Substitutions in a minibinder against FliG

The starting design is a largely helical, 81-residue minibinder that lays its second and third helices against the flagellar motor switch protein FliG from Spirochaeta thermophila.

Target sequence: MKARIPHERILKEARRLDPVSLHNILMRTPDAEIAIPLLFMGEAEQRFLLSVLSEEKAARIRALMGRLQRVKIPYEMYSEVVKNLLIRLQGGRPPDVGTYYRPGIPRG

Starting binder: DLERYLYLLERADLSDPEIRRQFFRIFQSLFLRVLNESEKLSEREFYRRIYQLNRAFYILSEKASASDDEDDSEIFFGARQ

On the binder's second helix, Phe31 meets FliG's Val71, Pro74 and Met77, Leu35 sits among FliG's Ala32, Ile36, Leu64 and Leu68, and Asn36 hydrogen-bonds to the target backbone. Binder residues from Ser38 to Tyr47 gather around FliG's Arg67, and the tail reaches FliG's Phe40.

All structures here, and all judgments of whether binding improves, weakens or holds, are computed rather than measured. Each variant is built on and compared with the best design so far, and its substitutions are kept only if it scores higher.

1. What does Phe31→Tyr/Leu35→Ala/Ser38→Ala do to the starting design? Predicted affinity falls. The binder shifts, Tyr31 lacks phenylalanine's contact with FliG's Val71, and Ala35 reaches only Leu64 of the target's hydrophobic patch. Ala38 keeps the backbone hydrogen bond to FliG's Arg67. Reduced packing may be the cost, but no single substitution can be blamed.

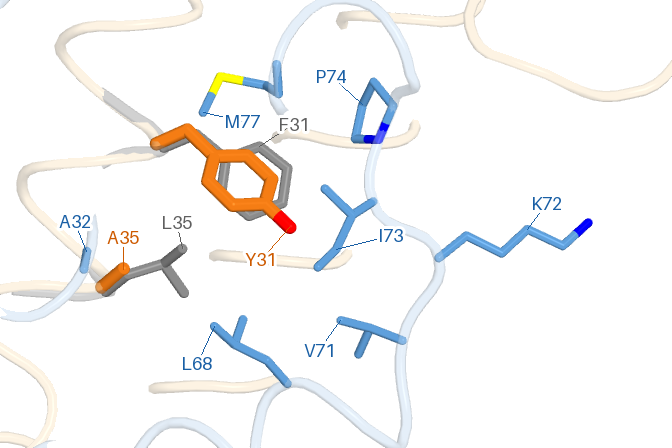
Phe31→Tyr/Leu35→Ala near FliG's Ala32, Leu68, Pro74 and Met77, with old side chains gray, new ones orange and target residues blue. Here and below, any dashes link polar atoms that lie close in one sampled model; the discussion ignores those that don't recur across predictions.

2. How does Asp13→Thr/Ser38→Trp/Ala79→Lys fare? It scores about level with the start. Trp38 lies against FliG's Ala63, Leu64 and Arg67, while the backbone hydrogen bonds from binder positions 38 and 41 to that arginine disappear. Added packing may offset the lost bonds. Loop positions 13 and 79 make no steady contact.

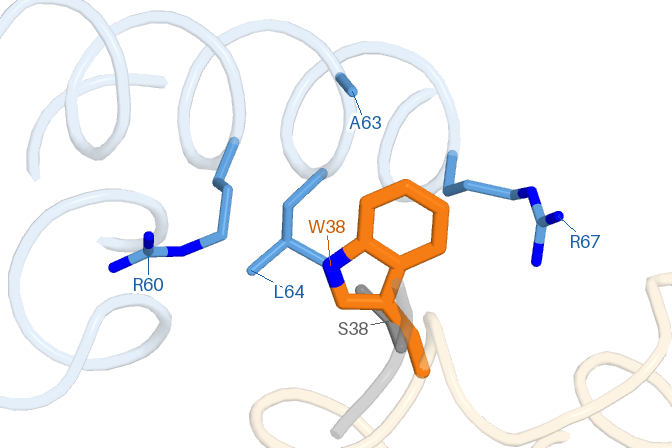
Ser38→Trp beside FliG's Arg60, Ala63, Leu64 and Arg67.

3. What follows from Leu41→Phe/Tyr47→Met/Phe57→Gln? Predicted affinity decreases. On the third helix, Tyr47 hydrogen-bonds to FliG's Arg70 and the backbone of its Arg67, whereas Met47 finds no lasting partner. Positions 41 and 57 keep their contacts, so losing the tyrosine ring and hydroxyl is the likeliest explanation.

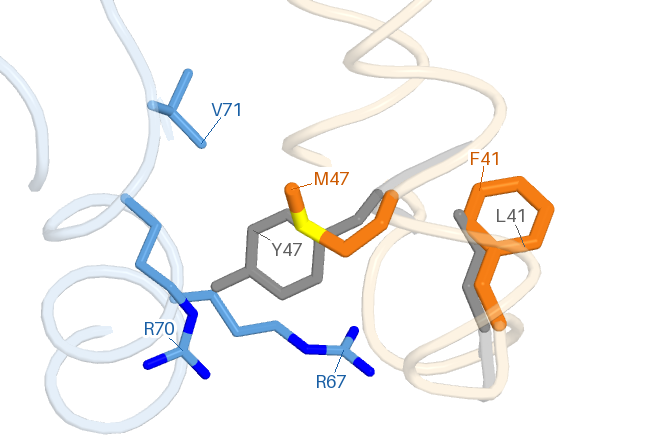
Leu41→Phe/Tyr47→Met with FliG's Arg67, Arg70 and Val71.

4. Where does Gln28→Gly/Leu35→Phe/Phe77→Lys place the binder? It scores far below the start, with no reliable docking to inspect. Glycine could loosen the second helix, phenylalanine could crowd the patch that holds Leu35, and lysine is a poor replacement for a ring resting on FliG's Leu39 and Phe40.

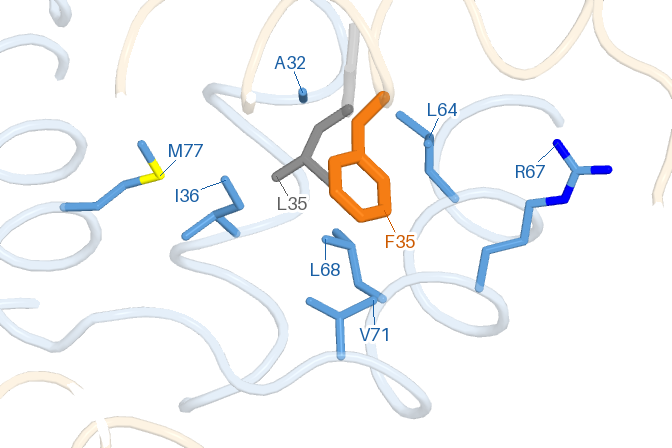
Leu35→Phe among FliG's Ala32, Ile36, Leu64 and Leu68.

5. What is the effect of Asp1→Gln/Arg11→Leu/Phe31→Tyr? Predicted affinity rises, making this the best design so far. Tyr31 keeps FliG's Pro74 and Met77 but gives up its Val71. The binder resettles, bringing Arg25, Gln28 and Phe46 against FliG's Tyr100, Glu80 and Leu64, respectively. Positions 1 and 11 have no steady target contact, which points to the tyrosine, although it is not isolated and also appears in the lower-scoring variant 1.

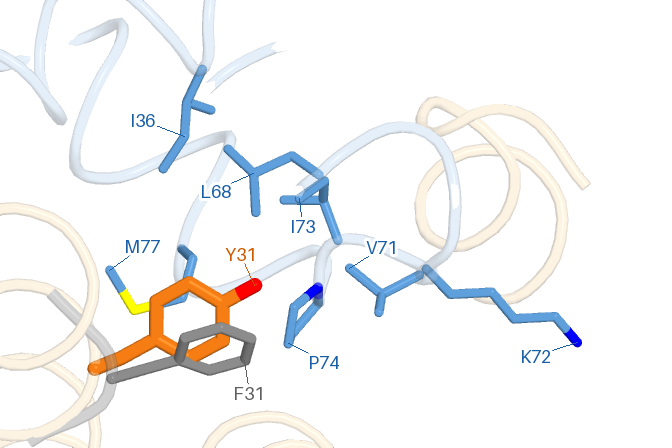
Phe31→Tyr near FliG's Val71, Pro74 and Met77.

6. How does this new design respond to Tyr5→Leu/Ala12→Pro/Glu39→Gln? The change is expected to reduce affinity. On the first helix, Leu5 loses the tyrosine's contact with FliG's Pro103, while Gln39 settles more fully against FliG's Arg60. Aromatic rings pair well with proline, so that loss may matter, as may backbone restriction from Pro12, outside the interface.

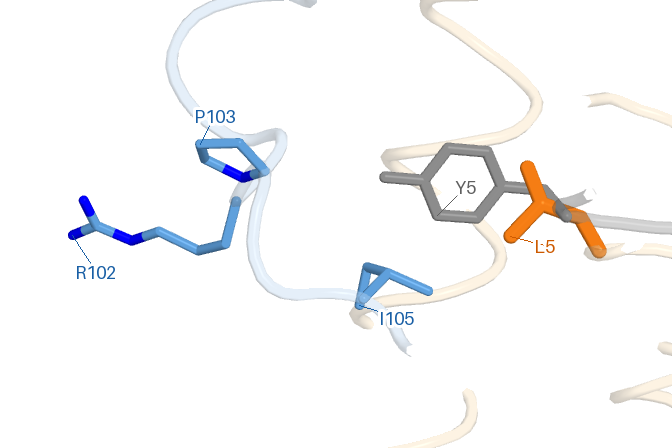
Tyr5→Leu beside FliG's Arg102, Pro103 and Ile105.

7. What happens with Asp71→Asn/Asp72→Asn/Arg80→Asn? Predicted affinity is essentially unchanged. None of these tail positions holds the target steadily before or after, which suggests that their charges matter little here.

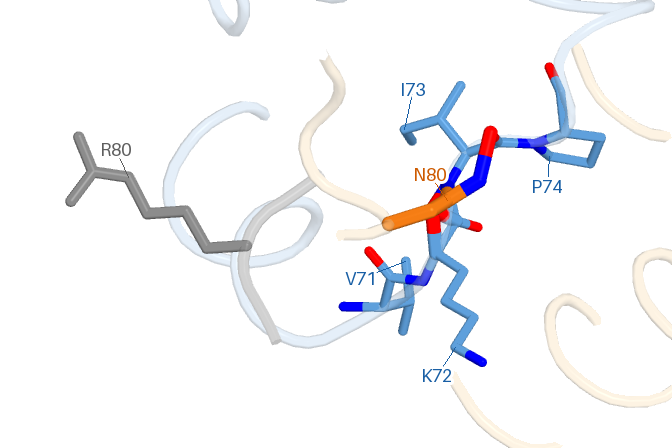
Arg80→Asn with FliG's Val71 to Pro74, the old binder laid onto the new pose.

8. How does Ile19→Phe/Leu35→Asp/Tyr47→Val compare? Predicted affinity falls sharply, and the binder's placement becomes uncertain. Asp35 would put a charge into the hydrophobic patch around FliG's Ile36 and Leu64, and Val47 cannot supply tyrosine's hydrogen bond to the target backbone. Either seems a likelier cause than replacing Ile19, which has no regular target partner.

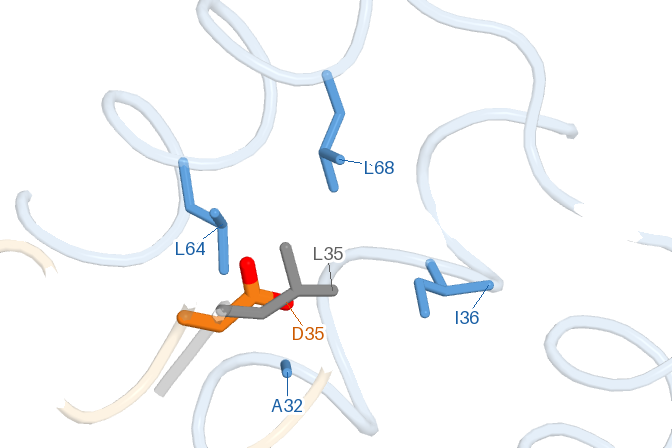
Leu35→Asp among FliG's Ala32, Ile36, Leu64 and Leu68, the variant laid onto the earlier design's pose.

9. What comes of Tyr5→Phe/Arg25→His/Ile50→Glu? It scores far below the best design so far. Phe5 loses FliG's Pro103, and His25 only grazes FliG's Tyr100. Glu50 still meets FliG's Val71, but a carboxylate against that nonpolar side chain probably pays for shedding water. As the binder moves, Phe46 also leaves FliG's Leu64.

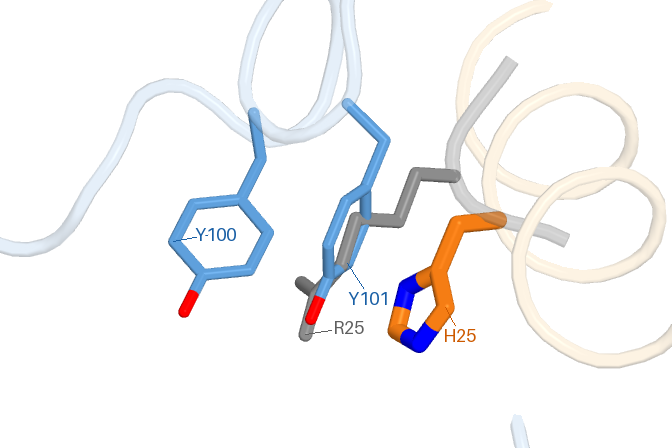
Arg25→His beside FliG's Tyr100 and Tyr101.

10. What does Ser29→Trp/Ser42→Tyr/Arg80→Ile yield? Predicted affinity decreases. Trp29 extends serine's contact with FliG's Val97 to the neighboring Gly98, while Tyr42 and Ile80 only brush the target. The binder repositions, and Gln28 loses its hydrogen bond to the backbone of FliG's Glu76. The added bulk may displace more useful contacts than it supplies.

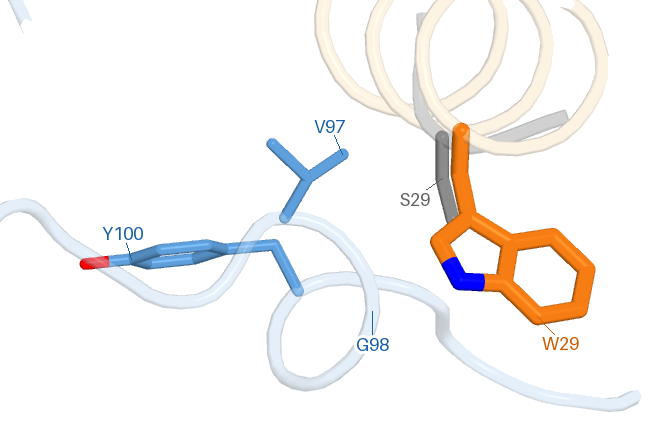
Ser29→Trp near FliG's Val97, Gly98 and Tyr100.

11. How does Phe23→Ile/Phe46→Leu/Asp71→Glu turn out? It is expected to reduce affinity greatly. Ile23 no longer reaches FliG's Pro103, and Leu46 keeps FliG's Arg67 but loses its Leu64. Both replacements remain hydrophobic, so the reach and flat shape of the rings probably count. Glu71 has no steady partner.

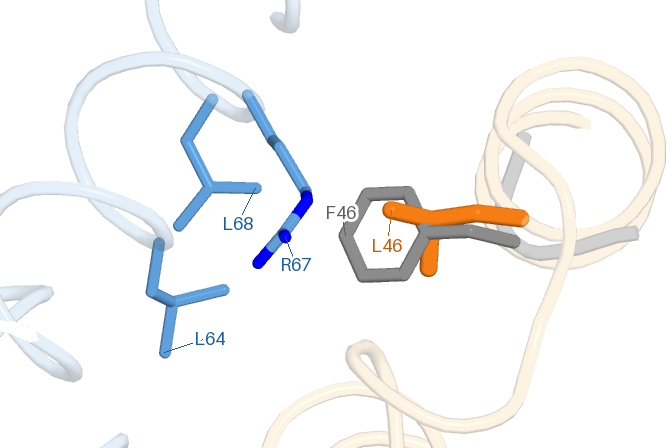
Phe46→Leu with FliG's Leu64, Arg67 and Leu68.

12. What about Ile19→Asn/Asn36→Asp/Phe57→Leu? Predicted affinity falls steeply. Asp36 loses asparagine's hydrogen bond to the backbone of FliG's Ala32, possibly because a charged group with no donor suits this site poorly. Leu57 loses FliG's Met77, and nearby Asn54 lets go of FliG's Lys72 and Pro74. Asn19, off the interface, might disturb the binder's own fold.

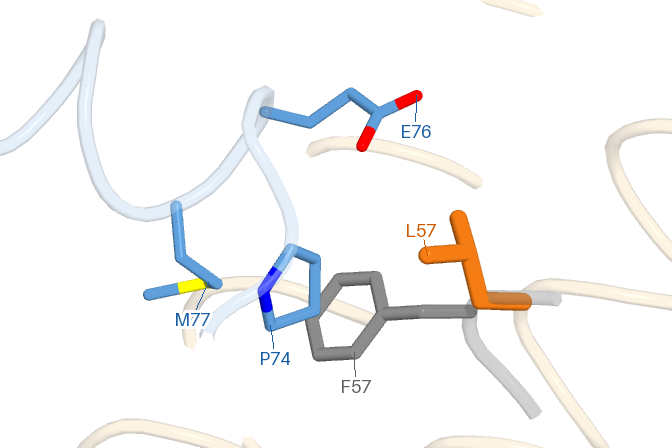
Phe57→Leu beside FliG's Pro74, Glu76 and Met77.

13. Where does Tyr5→Leu/Leu11→Phe/Ser38→Val land? It scores below the best design so far. Leu5 again loses FliG's Pro103, and Phe11 adds no steady contact. Val38 leans on FliG's Leu64 and Arg67, but the backbone bonds from binder positions 38 and 41 vanish. Variant 2 tolerates a similar trade, so suspicion falls on Leu5, or on valine's poor fit to a helix.

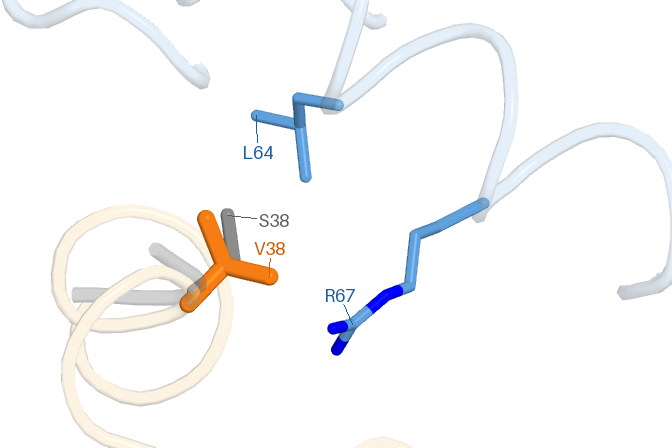
Ser38→Val next to FliG's Leu64 and Arg67.

14. What results from Tyr31→Ile/Asn36→Val/Gln81→Asp? Predicted affinity decreases greatly, and no dependable complex emerges. The variant removes both the ring lying on FliG's Pro74 and Met77 and the amide bonded to the backbone of FliG's Ala32. Those losses plausibly unseat the second helix, whereas the terminal Gln81 has no steady contact to lose.

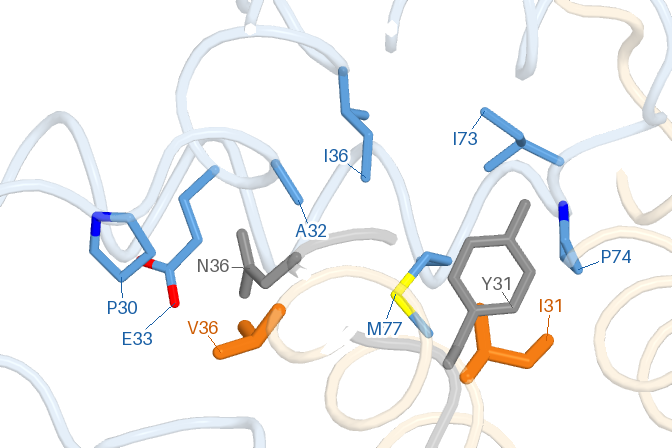
Tyr31→Ile/Asn36→Val with FliG's Ala32, Ile36, Pro74 and Met77.

15. How does the binder take Leu32→Asp/Leu41→Phe/Glu43→Gln? It scores far below the best design so far and cannot be placed with confidence. Leu32 lies against FliG's Met77 and Val97, an unfavorable setting for aspartate, and Gln43 lacks the charge for glutamate's salt bridge with FliG's Arg70. Both may contribute, as may Phe41, which also appears in variant 3.

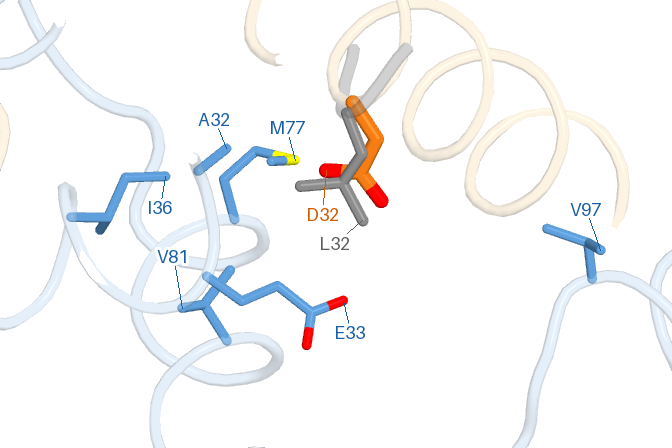
Leu32→Asp near FliG's Met77, Val81 and Val97.

16. What does Asp16→Phe/Arg25→Phe/Phe46→Tyr bring? Predicted affinity falls a long way. Phe16 forfeits a salt bridge with FliG's Arg107, and Phe25 meets FliG's Val97 in place of its Tyr100. Tyr46 loses FliG's Leu64, as Leu46 does in variant 11, suggesting that a hydroxyl fits poorly in this nonpolar spot, though the effects cannot be separated.

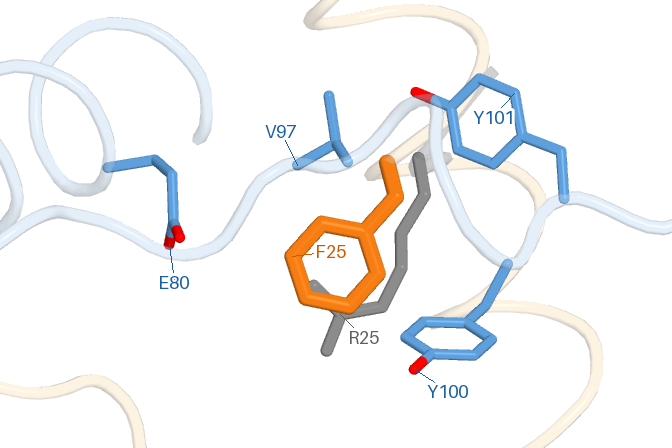
Arg25→Phe with FliG's Glu80, Val97, Tyr100 and Tyr101.

17. How does Gln28→Met/Leu35→Ala/Asp71→Glu fare? Predicted affinity increases, and all three substitutions are kept. Met28 gives up the hydrogen bond to the backbone of FliG's Glu76 but stays against its Met77 and Glu80. Ala35 retains only FliG's Leu64, and Glu71 remains unengaged. Elsewhere, Phe24 gains FliG's Met77, Phe46 gains FliG's Leu68, and Ser38 adds a hydrogen bond to FliG's Arg67. Methionine may suit its partly nonpolar surroundings, while alanine may let neighbors settle closer. Since Ala35 also occurs in variant 1, any benefit from it remains uncertain.

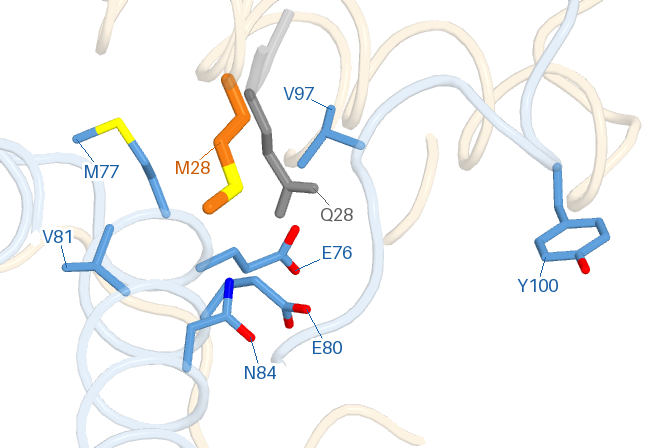
Gln28→Met beside FliG's Glu76, Met77, Glu80 and Val81.

18. What does Glu43→Asp/Ala64→Ser/Glu74→Phe do to this updated design? Predicted affinity holds about steady. The shorter Asp43 forms its salt bridge with FliG's Arg67 instead of Arg70, apparently an even exchange. Neither Ser64 nor Phe74 engages the target consistently, and the replaced Glu74 only skims FliG's Tyr75.

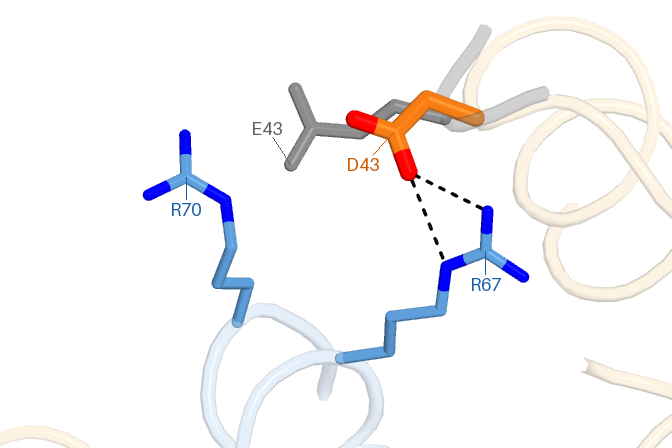
Glu43→Asp with FliG's Arg67 and Arg70.

19. How does Glu43→Asp/Tyr58→Glu/Phe76→Asp compare? It scores about level with the best design so far. Asp43 again switches to FliG's Arg67, and position 58 has no steady contact either way. Asp76 loses the ring's contact with FliG's Lys72, which therefore seems dispensable.

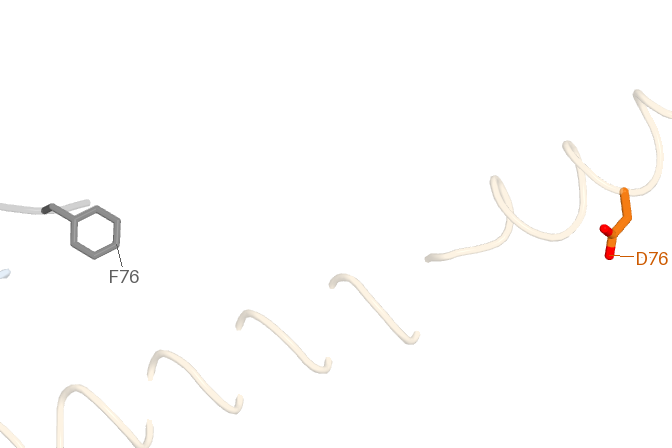
Phe76→Asp, the old binder laid onto the new pose, with no target residue close enough to draw.

The best design overall is variant 17, which scores above the start and has a confidently predicted interface. It carries Asp1→Gln/Arg11→Leu/Phe31→Tyr from variant 5 together with Gln28→Met/Leu35→Ala/Asp71→Glu.

Final binder: QLERYLYLLELADLSDPEIRRQFFRIFMSLYLRVANESEKLSEREFYRRIYQLNRAFYILSEKASASDDEEDSEIFFGARQ

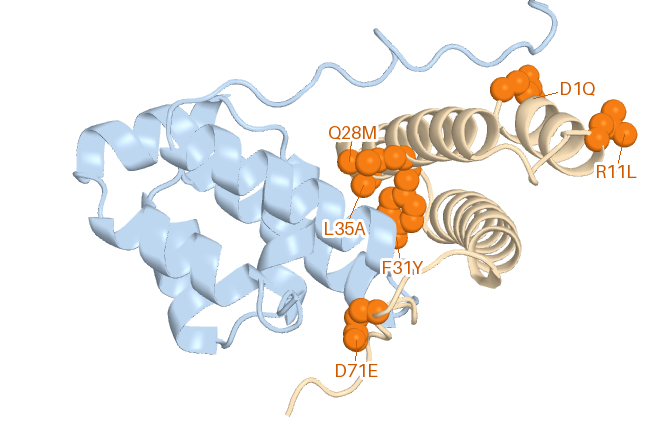
The whole final complex, with FliG pale blue, the binder pale orange and side chains that differ from the start as orange spheres.

What, then, does FliG want from a binder? Because the substitutions come in groups, each preference is an inference. The predictions favor nonpolar and aromatic cover for FliG's Pro74 and Met77, supplied by the binder's Phe24, Met28, Tyr31 and Phe57. On the third helix they favor Phe46 against FliG's Leu64 and Leu68, Tyr47 alongside FliG's Arg67 and Arg70, and Ile50 on FliG's Val71. Binder position 35 accepts alanine or leucine, depending on its neighbors.

The favored polar anchors are the amide of Asn36 against the target backbone, hydrogen bonds from Ser38 and the Leu41 backbone to FliG's Arg67, and an acid of either length at binder position 43. The tail tolerates several changes. The predictions argue against acids at the nonpolar binder positions 32, 35 and 50, added bulk at 29 or 35, glycine at 28, and the loss of aromatic rings at 5, 23, 31, 46, 47 or 57.